Scientist: The target is a D,D-heptose 1,7-bisphosphate phosphatase from Nostocaceae, and the site is a surface made mostly of loops.

The target sequence is: MPAIFLDKDGTLIENVPNNVYPQLIEIKIGAIEGLQILSKAGYKLIVITNQSGVARDYFPESALAGVEARLNEILEKADLSLDGFYYCPHHPNGVISEYAIACECRKPKPGLILRAASEQNIDLPNSWFIGDNLSDVKAGHSAGCKTILIDQGNQSQPEMSRLGVADYILVNLSIAAQVICKHSGSNF

The starting minibinder, 67 residues long, is: MKFEDITPEHIEKGLELFKDLLGDLTEEEKKQIVVNFIFNQGGLSSSKEAMKKAFKKYYKKYLEDNQ

The two are predicted to dock like this:
């Protein structure tokens, strides 16, 4: 089955560093509408997120269960659910020795995408990675997905030739969903 | 203190205590930094000077890590 892999911070929710306190989570404009379109089109919806705050001791790994629960709570009100929530708690420069490693799961490496595909039998060539950072695009390409870079006027990464790195550069998830459905021939 | 024990009251106390140390950030960013600090410290102590000193060091590191 094809999937939509989603970065969390800056794509699904507002980008606040180490944003793991559930009451501070804010869904981005267009995210609900976009996910509704994609769910109706038959895509699995899977979060892939780097959470180096665990390695840096900004929050415990257990805090991520509350983040997932809050996201599901918000999505369920819109008749949506996540098919997966995959995170990397590592950073080689972290302060918690268990997590201060070079791993295969931290984006831009594709490890979490490949794990999700193995566990859920995902058709990667017909799947998409949507994120707001070049590490998302690189992870998606390395896994064999098509890619969308979300750019809502954030020019922090202009030097990476945004036009040549992602399949599309779009302003939000609602527009991304429309492009994905047109690309697949669903035309909705 | 455990992460789940951090309340809105703890956040508001931290925001007030560190108001002159927090930069030009959104309210959500300030609240989240305070939450992460309280977790890192295991709570807020009654010593305001010790907490401000700890926060200055923490905030410098936090900014470096999240640039």
């Amino acid at each position: 089955m094809p999937a939509i892999f989603l970065d969390k911070d800056g794509t699904l929710i507002e980008n606040v560093p180490n944003n793991v306190y559930p009451q501070l989570i804010e869904i981005k404009i267009g995210a609900i509408e976009g996910l509704q379109i994609l769910s109706k089109a038959g895509y699995k919806l899977i979060v892939i997120t780097n959470q180096s705050g665990v390695a840096r001791d900004y929050f415990p790994e257990s805090a991520l269960a509350g983040v997932e629960a809050r996201l599901n709570e918000i999505l369920e009100k819109a008749d949506l659910s996540l098919d997966g929530f995959y995170y990397c708690p590592h950073h080689p420069n972290g302060v918690i020795s268990e997590y201060a490693i070079a791993c295969e799961c931290r984006k831009p490496k594709p490890g979490l995408i490949l794990r999700a595909a193995s566990e859920q039998n995902i058709d990667l060539p017909n799947s998409w990675f949507i994120g707001d950072n070049l590490s998302d695009v690189k992870a998606g390409h390395s896994a064999g997905c098509k890619t969308i870079l979300i750019d809502q006027g954030n020019q922090s990464q202009p030097e990476m030739s945004r036009l040549g790195v992602a399949d599309y550069i779009l302003v939000n998830l609602s527009i991304a969903a429309q492009v994905i459905c047109k690309h697949s021939g669903s035309n909705f | 203190m455990k992460f789940e024990d951090i309340t809105p009251e703890h956040i508001e106390k931290g925001l007030e205590l560190f108001k002159d140390l927090l930069g030009d950030l959104t309210e959500e960013e300030k609240k989240q930094i305070v939450v992460n600090f309280i977790f890192n410290q295991g709570g807020l102590s009654s010593s305001k000077e010790a907490m401000k000193k700890a926060f200055k060091k923490y905030y410098k590191k936090y900014l470096e890590d999240n640039q």

What does the site offer?

Colleague: One target stretch, Asn15 to Glu26, mixes asparagines with nonpolar residues. Another, Arg56 to Ala63, sets charges beside aromatic rings. Every structure and binding effect we discuss is computed, not measured.

Scientist: All replacements are in the binder. In the first round, does Phe39 to Tyr, in helix 2, tend to improve or spoil binding?

Colleague: It is predicted to do neither, so the start remains the parent, our best design so far. Either ring rests against target Asp57, Tyr58, Phe59 and Pro60, and the hydroxyl adds no contact.

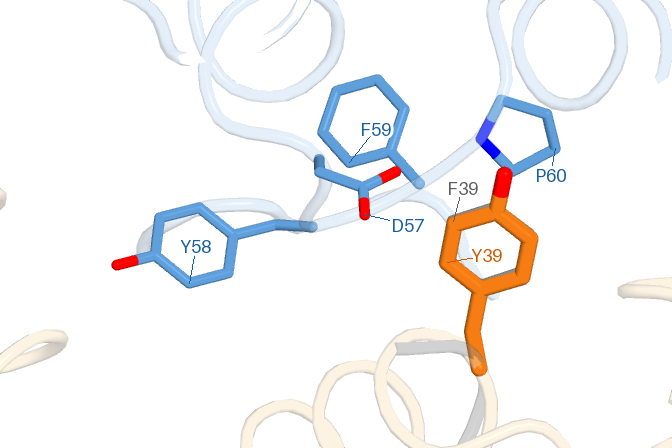
Phe39 to Tyr, with the old side chain gray, the new one orange, and target Asp57, Tyr58, Phe59 and Pro60 blue. The close-ups each come from a single predicted structure, whose polar contacts are dashed; only those that persist from model to model count as bonds in the text.

Scientist: Should I expect Glu29 to Phe, also in helix 2, to leave binding intact or change it?

Colleague: Change it, much for the worse, in the prediction. Glu29 touches target Val16, but the variant cannot be placed reliably, so its contacts offer no explanation. The parent stays.

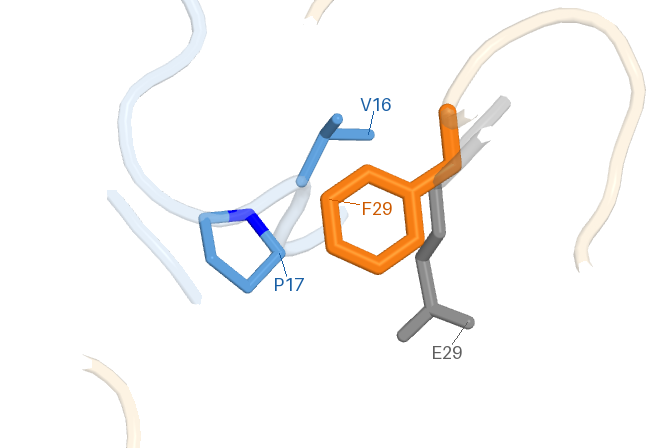
Glu29 to Phe, with target Val16 and Pro17.

Scientist: Say we combine Phe3 to Tyr, in the opening loop, with Glu28 to Lys, in helix 2. Gain, loss or no real change?

Colleague: A large predicted gain, giving a new parent. Tyr3 keeps the old ring's contacts with target Val20, Tyr21, Phe59, Pro60 and Ala63. Glu28 sits near the like charge of target Glu26, whereas Lys28 forms a salt bridge with it. Turning repulsion into attraction plausibly helps, but other contacts shift too, and neither replacement is tested alone.

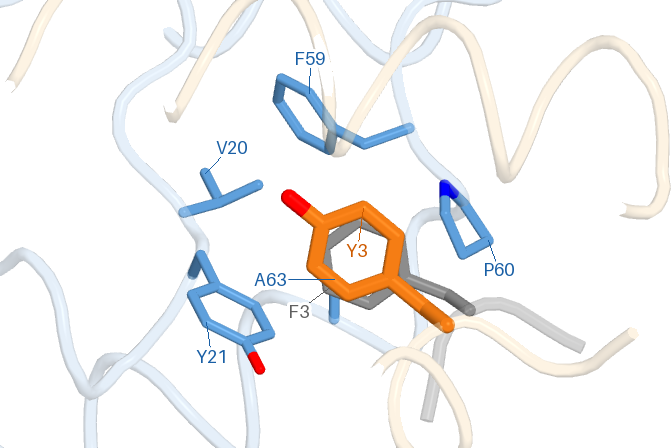
Phe3 to Tyr, with target Val20, Tyr21, Phe59, Pro60 and Ala63.

Scientist: Sort Thr7 to Leu, in the opening loop, plus Asp65 to Met, in helix 3: stronger binder, weaker binder or no change?

Colleague: A far weaker binder, as modelled, so neither is kept. Thr7 only grazes target Tyr21, while Asp65 makes a salt bridge to target Arg56 and a hydrogen bond to target Tyr58. Losing that carboxylate may be the cost, but the replacements come together and the variant's placement is uncertain.

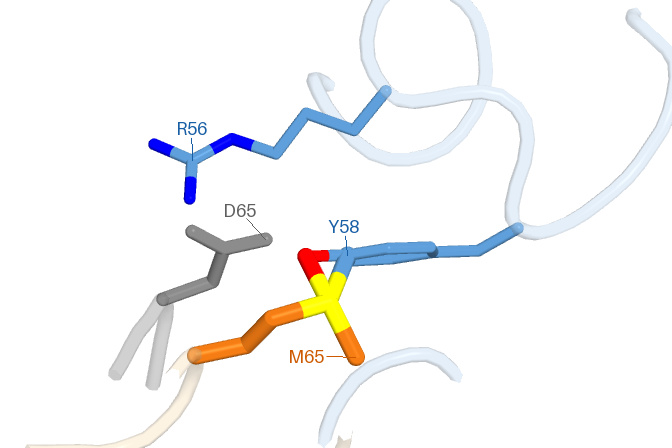
Asp65 to Met, with target Arg56 and Tyr58.

Scientist: Does Lys31 to Phe, in helix 2, help or harm binding?

Colleague: It harms predicted binding badly, so Lys31 stays. The lysine lies against target Leu24. A rigid ring may not fit where a flexible chain does, though there is no dependable structure to show it.

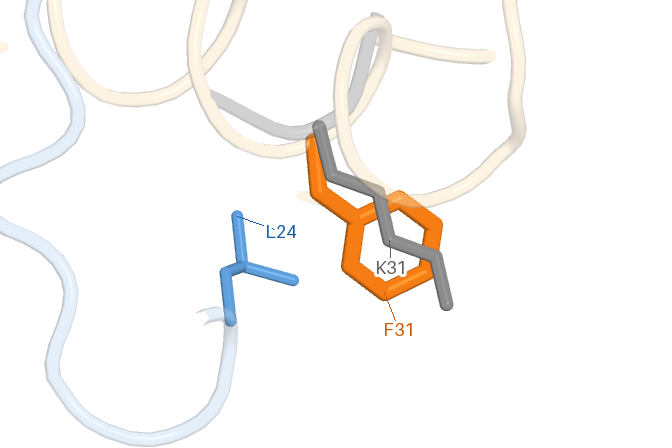
Lys31 to Phe, with target Leu24.

Scientist: Would Asn36 to Leu, in helix 2, with Asn66 to Phe, in helix 3, leave binding intact?

Colleague: No, it is computed to be far worse, and the parent stands. Leu36 touches target Asn18, Tyr58 and Phe59 but lacks Asn36's hydrogen bond to the Asn18 backbone. Phe66 loses Asn66's contact with target Pro17 and finds no stable partner. Either loss could matter.

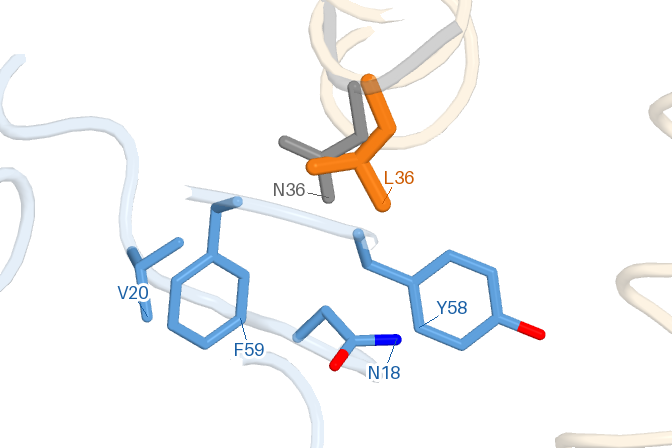
Asn36 to Leu, with target Asn18, Val20, Tyr58 and Phe59.

Scientist: Say we make Asn66 to Gln alone. Gain, loss or no real change?

Colleague: A predicted gain, and this becomes the parent. The longer amide only brushes target Pro17 and Asn18, where Asn66 rests on Pro17, and binder Glu29 leaves target Val16. These contacts don't explain the improvement.

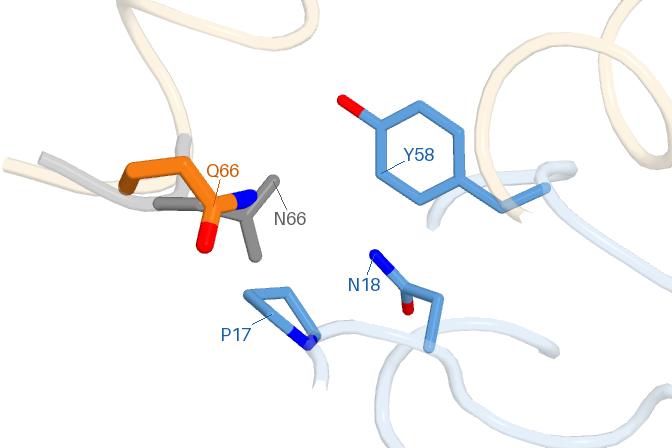
Asn66 to Gln, with target Pro17, Asn18 and Tyr58.

Scientist: Which bin takes Lys61 to Met, in helix 3: stronger, weaker or unchanged?

Colleague: Much weaker, by prediction, so we keep Lys61. It donates hydrogen bonds to target Tyr58 and the backbone of target Arg56, while Met61 bonds to that tyrosine only through its own backbone. The missing amino group is a likely cause.

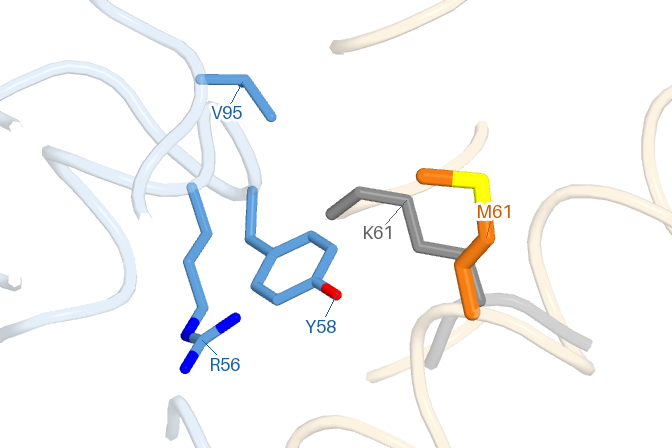
Lys61 to Met, with target Arg56, Tyr58 and Val95.

Scientist: Does Asn36 to Thr tend to improve or spoil binding?

Colleague: It tends to spoil it in the model, and is dropped. Both residues touch target Tyr58, but with threonine, binder Gln32 loses its hydrogen bonds to the target backbone at Val20 and Tyr21 and its contact with target Leu24. The branched side chain may unsettle this neighbour one helical turn away.

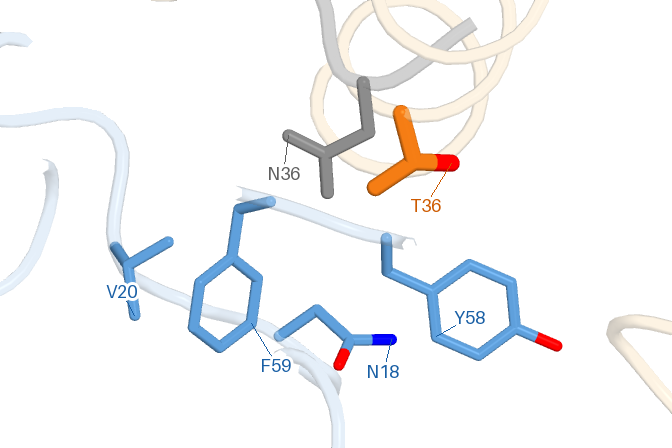
Asn36 to Thr, with target Asn18, Val20, Tyr58 and Phe59.

Scientist: Should I expect a change from the binder's own Tyr58 to Phe, in helix 3?

Colleague: Yes, a predicted change for the better, making a new parent. Either ring meets target Tyr58, which suggests the contact has no need of the binder's hydroxyl. Binder Phe39 also regains target Tyr58, and binder Asn40 bonds to the backbone of target Asp57. These gains may outweigh binder Lys61 approaching the like charge of target Arg56.

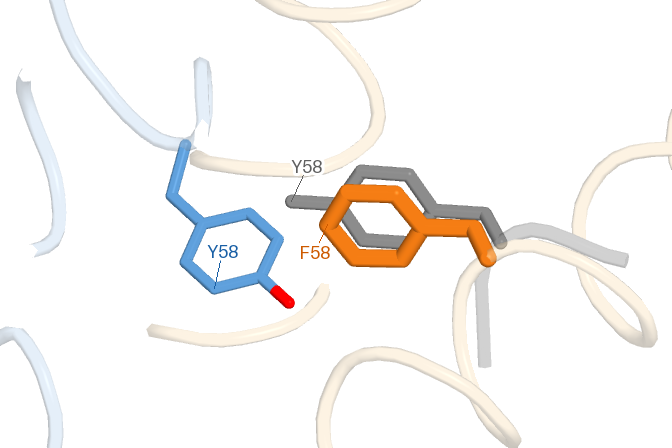
Binder Tyr58 to Phe, with target Tyr58.

Scientist: Suppose this round pairs Phe39 to Tyr with Tyr59 to Lys, in helix 3. Gain, loss or neither?

Colleague: A computed gain, and both carry forward. Tyr39 keeps the ring's contacts with target Tyr58, Phe59 and Pro60, while binder position 59 has no lasting target contact either way. Tyr39 alone is neutral in the starting design, which points to Lys59 or the changed context, but the contacts give no reason.

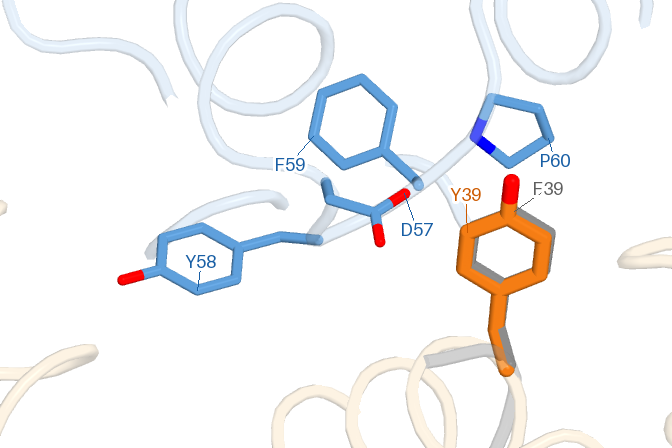
Phe39 to Tyr, with target Asp57, Tyr58, Phe59 and Pro60.

Scientist: Sort Asn36 to Leu on its own: stronger, weaker or no change?

Colleague: Far weaker in the prediction, so Asn36 stays. Leucine again trades the hydrogen bond to target Asn18's backbone for wider packing, and binder Gln32 loses its bond to target Val20. New bonds from binder Tyr3 to the target backbone don't compensate. Covering a polar backbone group without offering it a partner is probably costly.

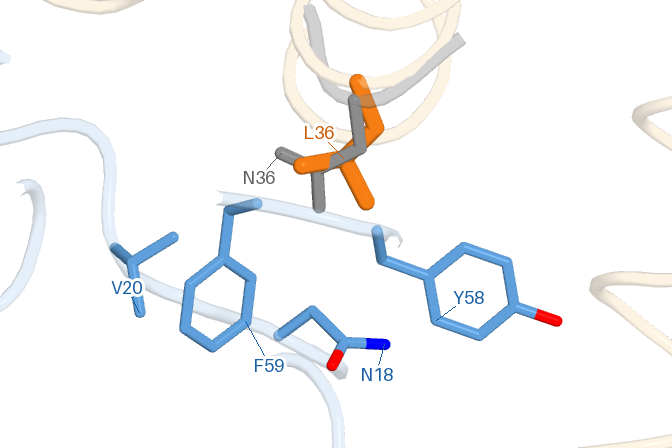
Asn36 to Leu, with target Asn18, Val20, Tyr58 and Phe59.

Scientist: Does Pro8 to His, in helix 1, with Asn36 to Val improve or spoil things?

Colleague: It spoils predicted binding severely, and neither is retained. His8 skims target Tyr21, as proline does, and also target Gln23. Val36 still touches target Tyr58 but cannot bond to target Asn18, and binder Gln32 loses its bonds to target Val20 and Tyr21. That echoes the other replacements at 36, although His8 may contribute.

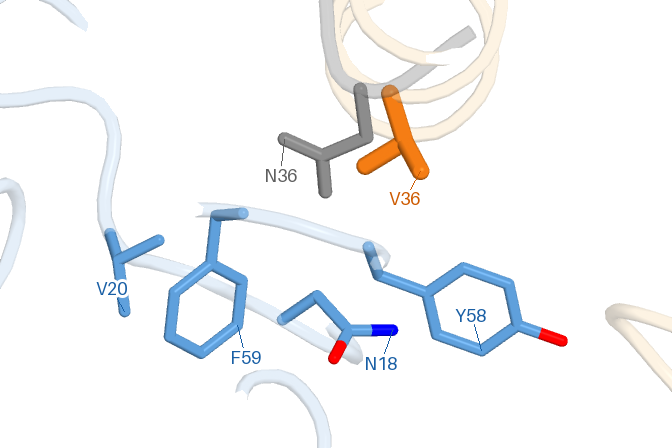
Asn36 to Val, with target Asn18, Val20, Tyr58 and Phe59.

Scientist: Would Pro8 to Glu with Asn40 to Gln, in helix 2, leave binding intact or change it?

Colleague: Leave it about intact, as modelled, so the parent is unchanged. Position 8 still only grazes target Tyr21. Gln40 keeps the hydrogen bond to target Asp57's backbone but loses the one to its side chain, which may therefore be dispensable.

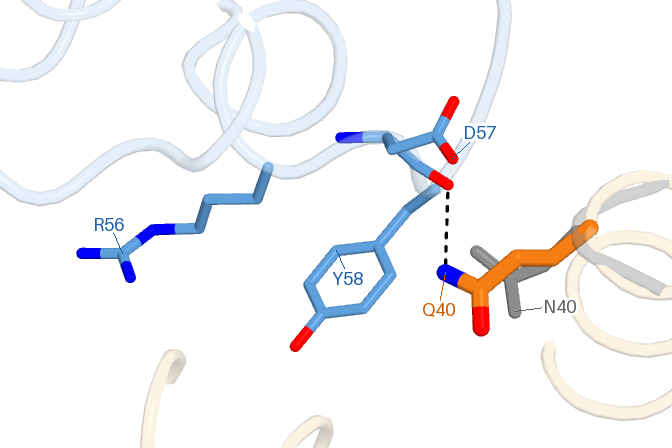
Asn40 to Gln, with target Arg56, Asp57 and Tyr58.

Scientist: Say we introduce Gln66 to Tyr. Gain, loss or no real change?

Colleague: No real change is predicted, and Gln66 stays. Tyrosine keeps the contact with target Pro17 and adds a hydrogen bond to target Asn15, perhaps worth little against competing water.

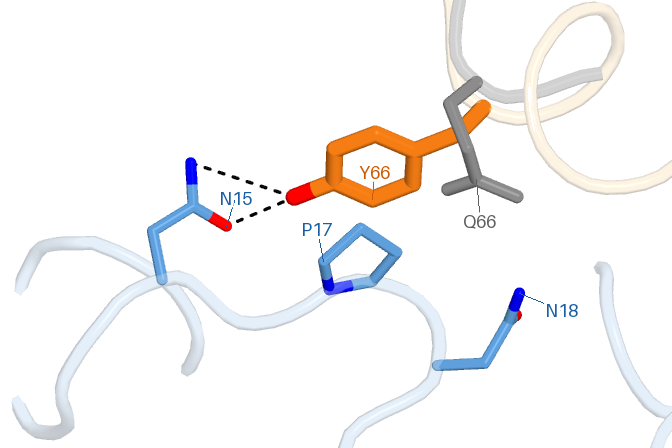
Gln66 to Tyr, with target Asn15, Pro17 and Asn18.

Scientist: Which design comes out best overall?

Colleague: The one carrying Tyr3, Lys28, Tyr39, Phe58, Lys59 and Gln66. It is predicted to bind far better than the start, with a confidently modelled interface.

Its sequence is: MKYEDITPEHIEKGLELFKDLLGDLTEKEKKQIVVNFIYNQGGLSSSKEAMKKAFKKFKKKYLEDQQ

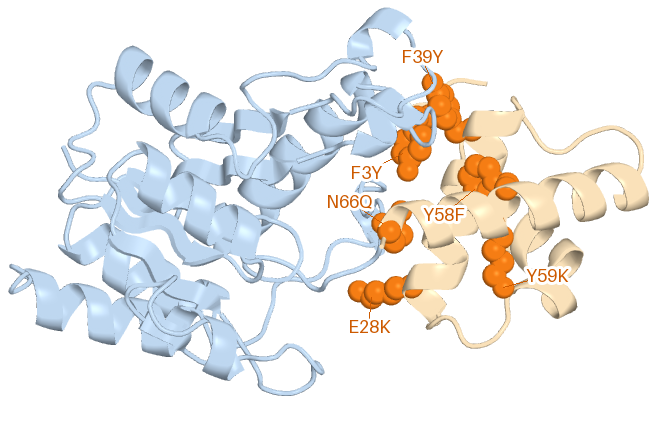
The final complex, with the target pale blue, the binder pale orange and side chains that differ from the start as orange spheres.

Scientist: So what does this target want from a binder?

Colleague: The predictions favor amides that hydrogen-bond to its loop backbone: binder Gln32 to target Asn18, Val20 and Tyr21, Asn36 to target Asn18, and Asn40 to target Asp57. Around them they favor aromatic rings, with binder Tyr3 and Tyr39 against target Phe59 and Pro60, and binder Phe58 and Tyr62 against target Tyr58. They also favor designs with matched charges, Lys28 facing target Glu26 and Asp65 facing target Arg56. The case for binder Gln32 and Tyr62 rests on contacts alone.

Elsewhere in the binder, they favor lysine over methionine at 61, and glutamine or tyrosine at 66. They argue against phenylalanine at 29 or 31, and against giving up Asn36 for a nonpolar or branched side chain, even one that touches more of the target.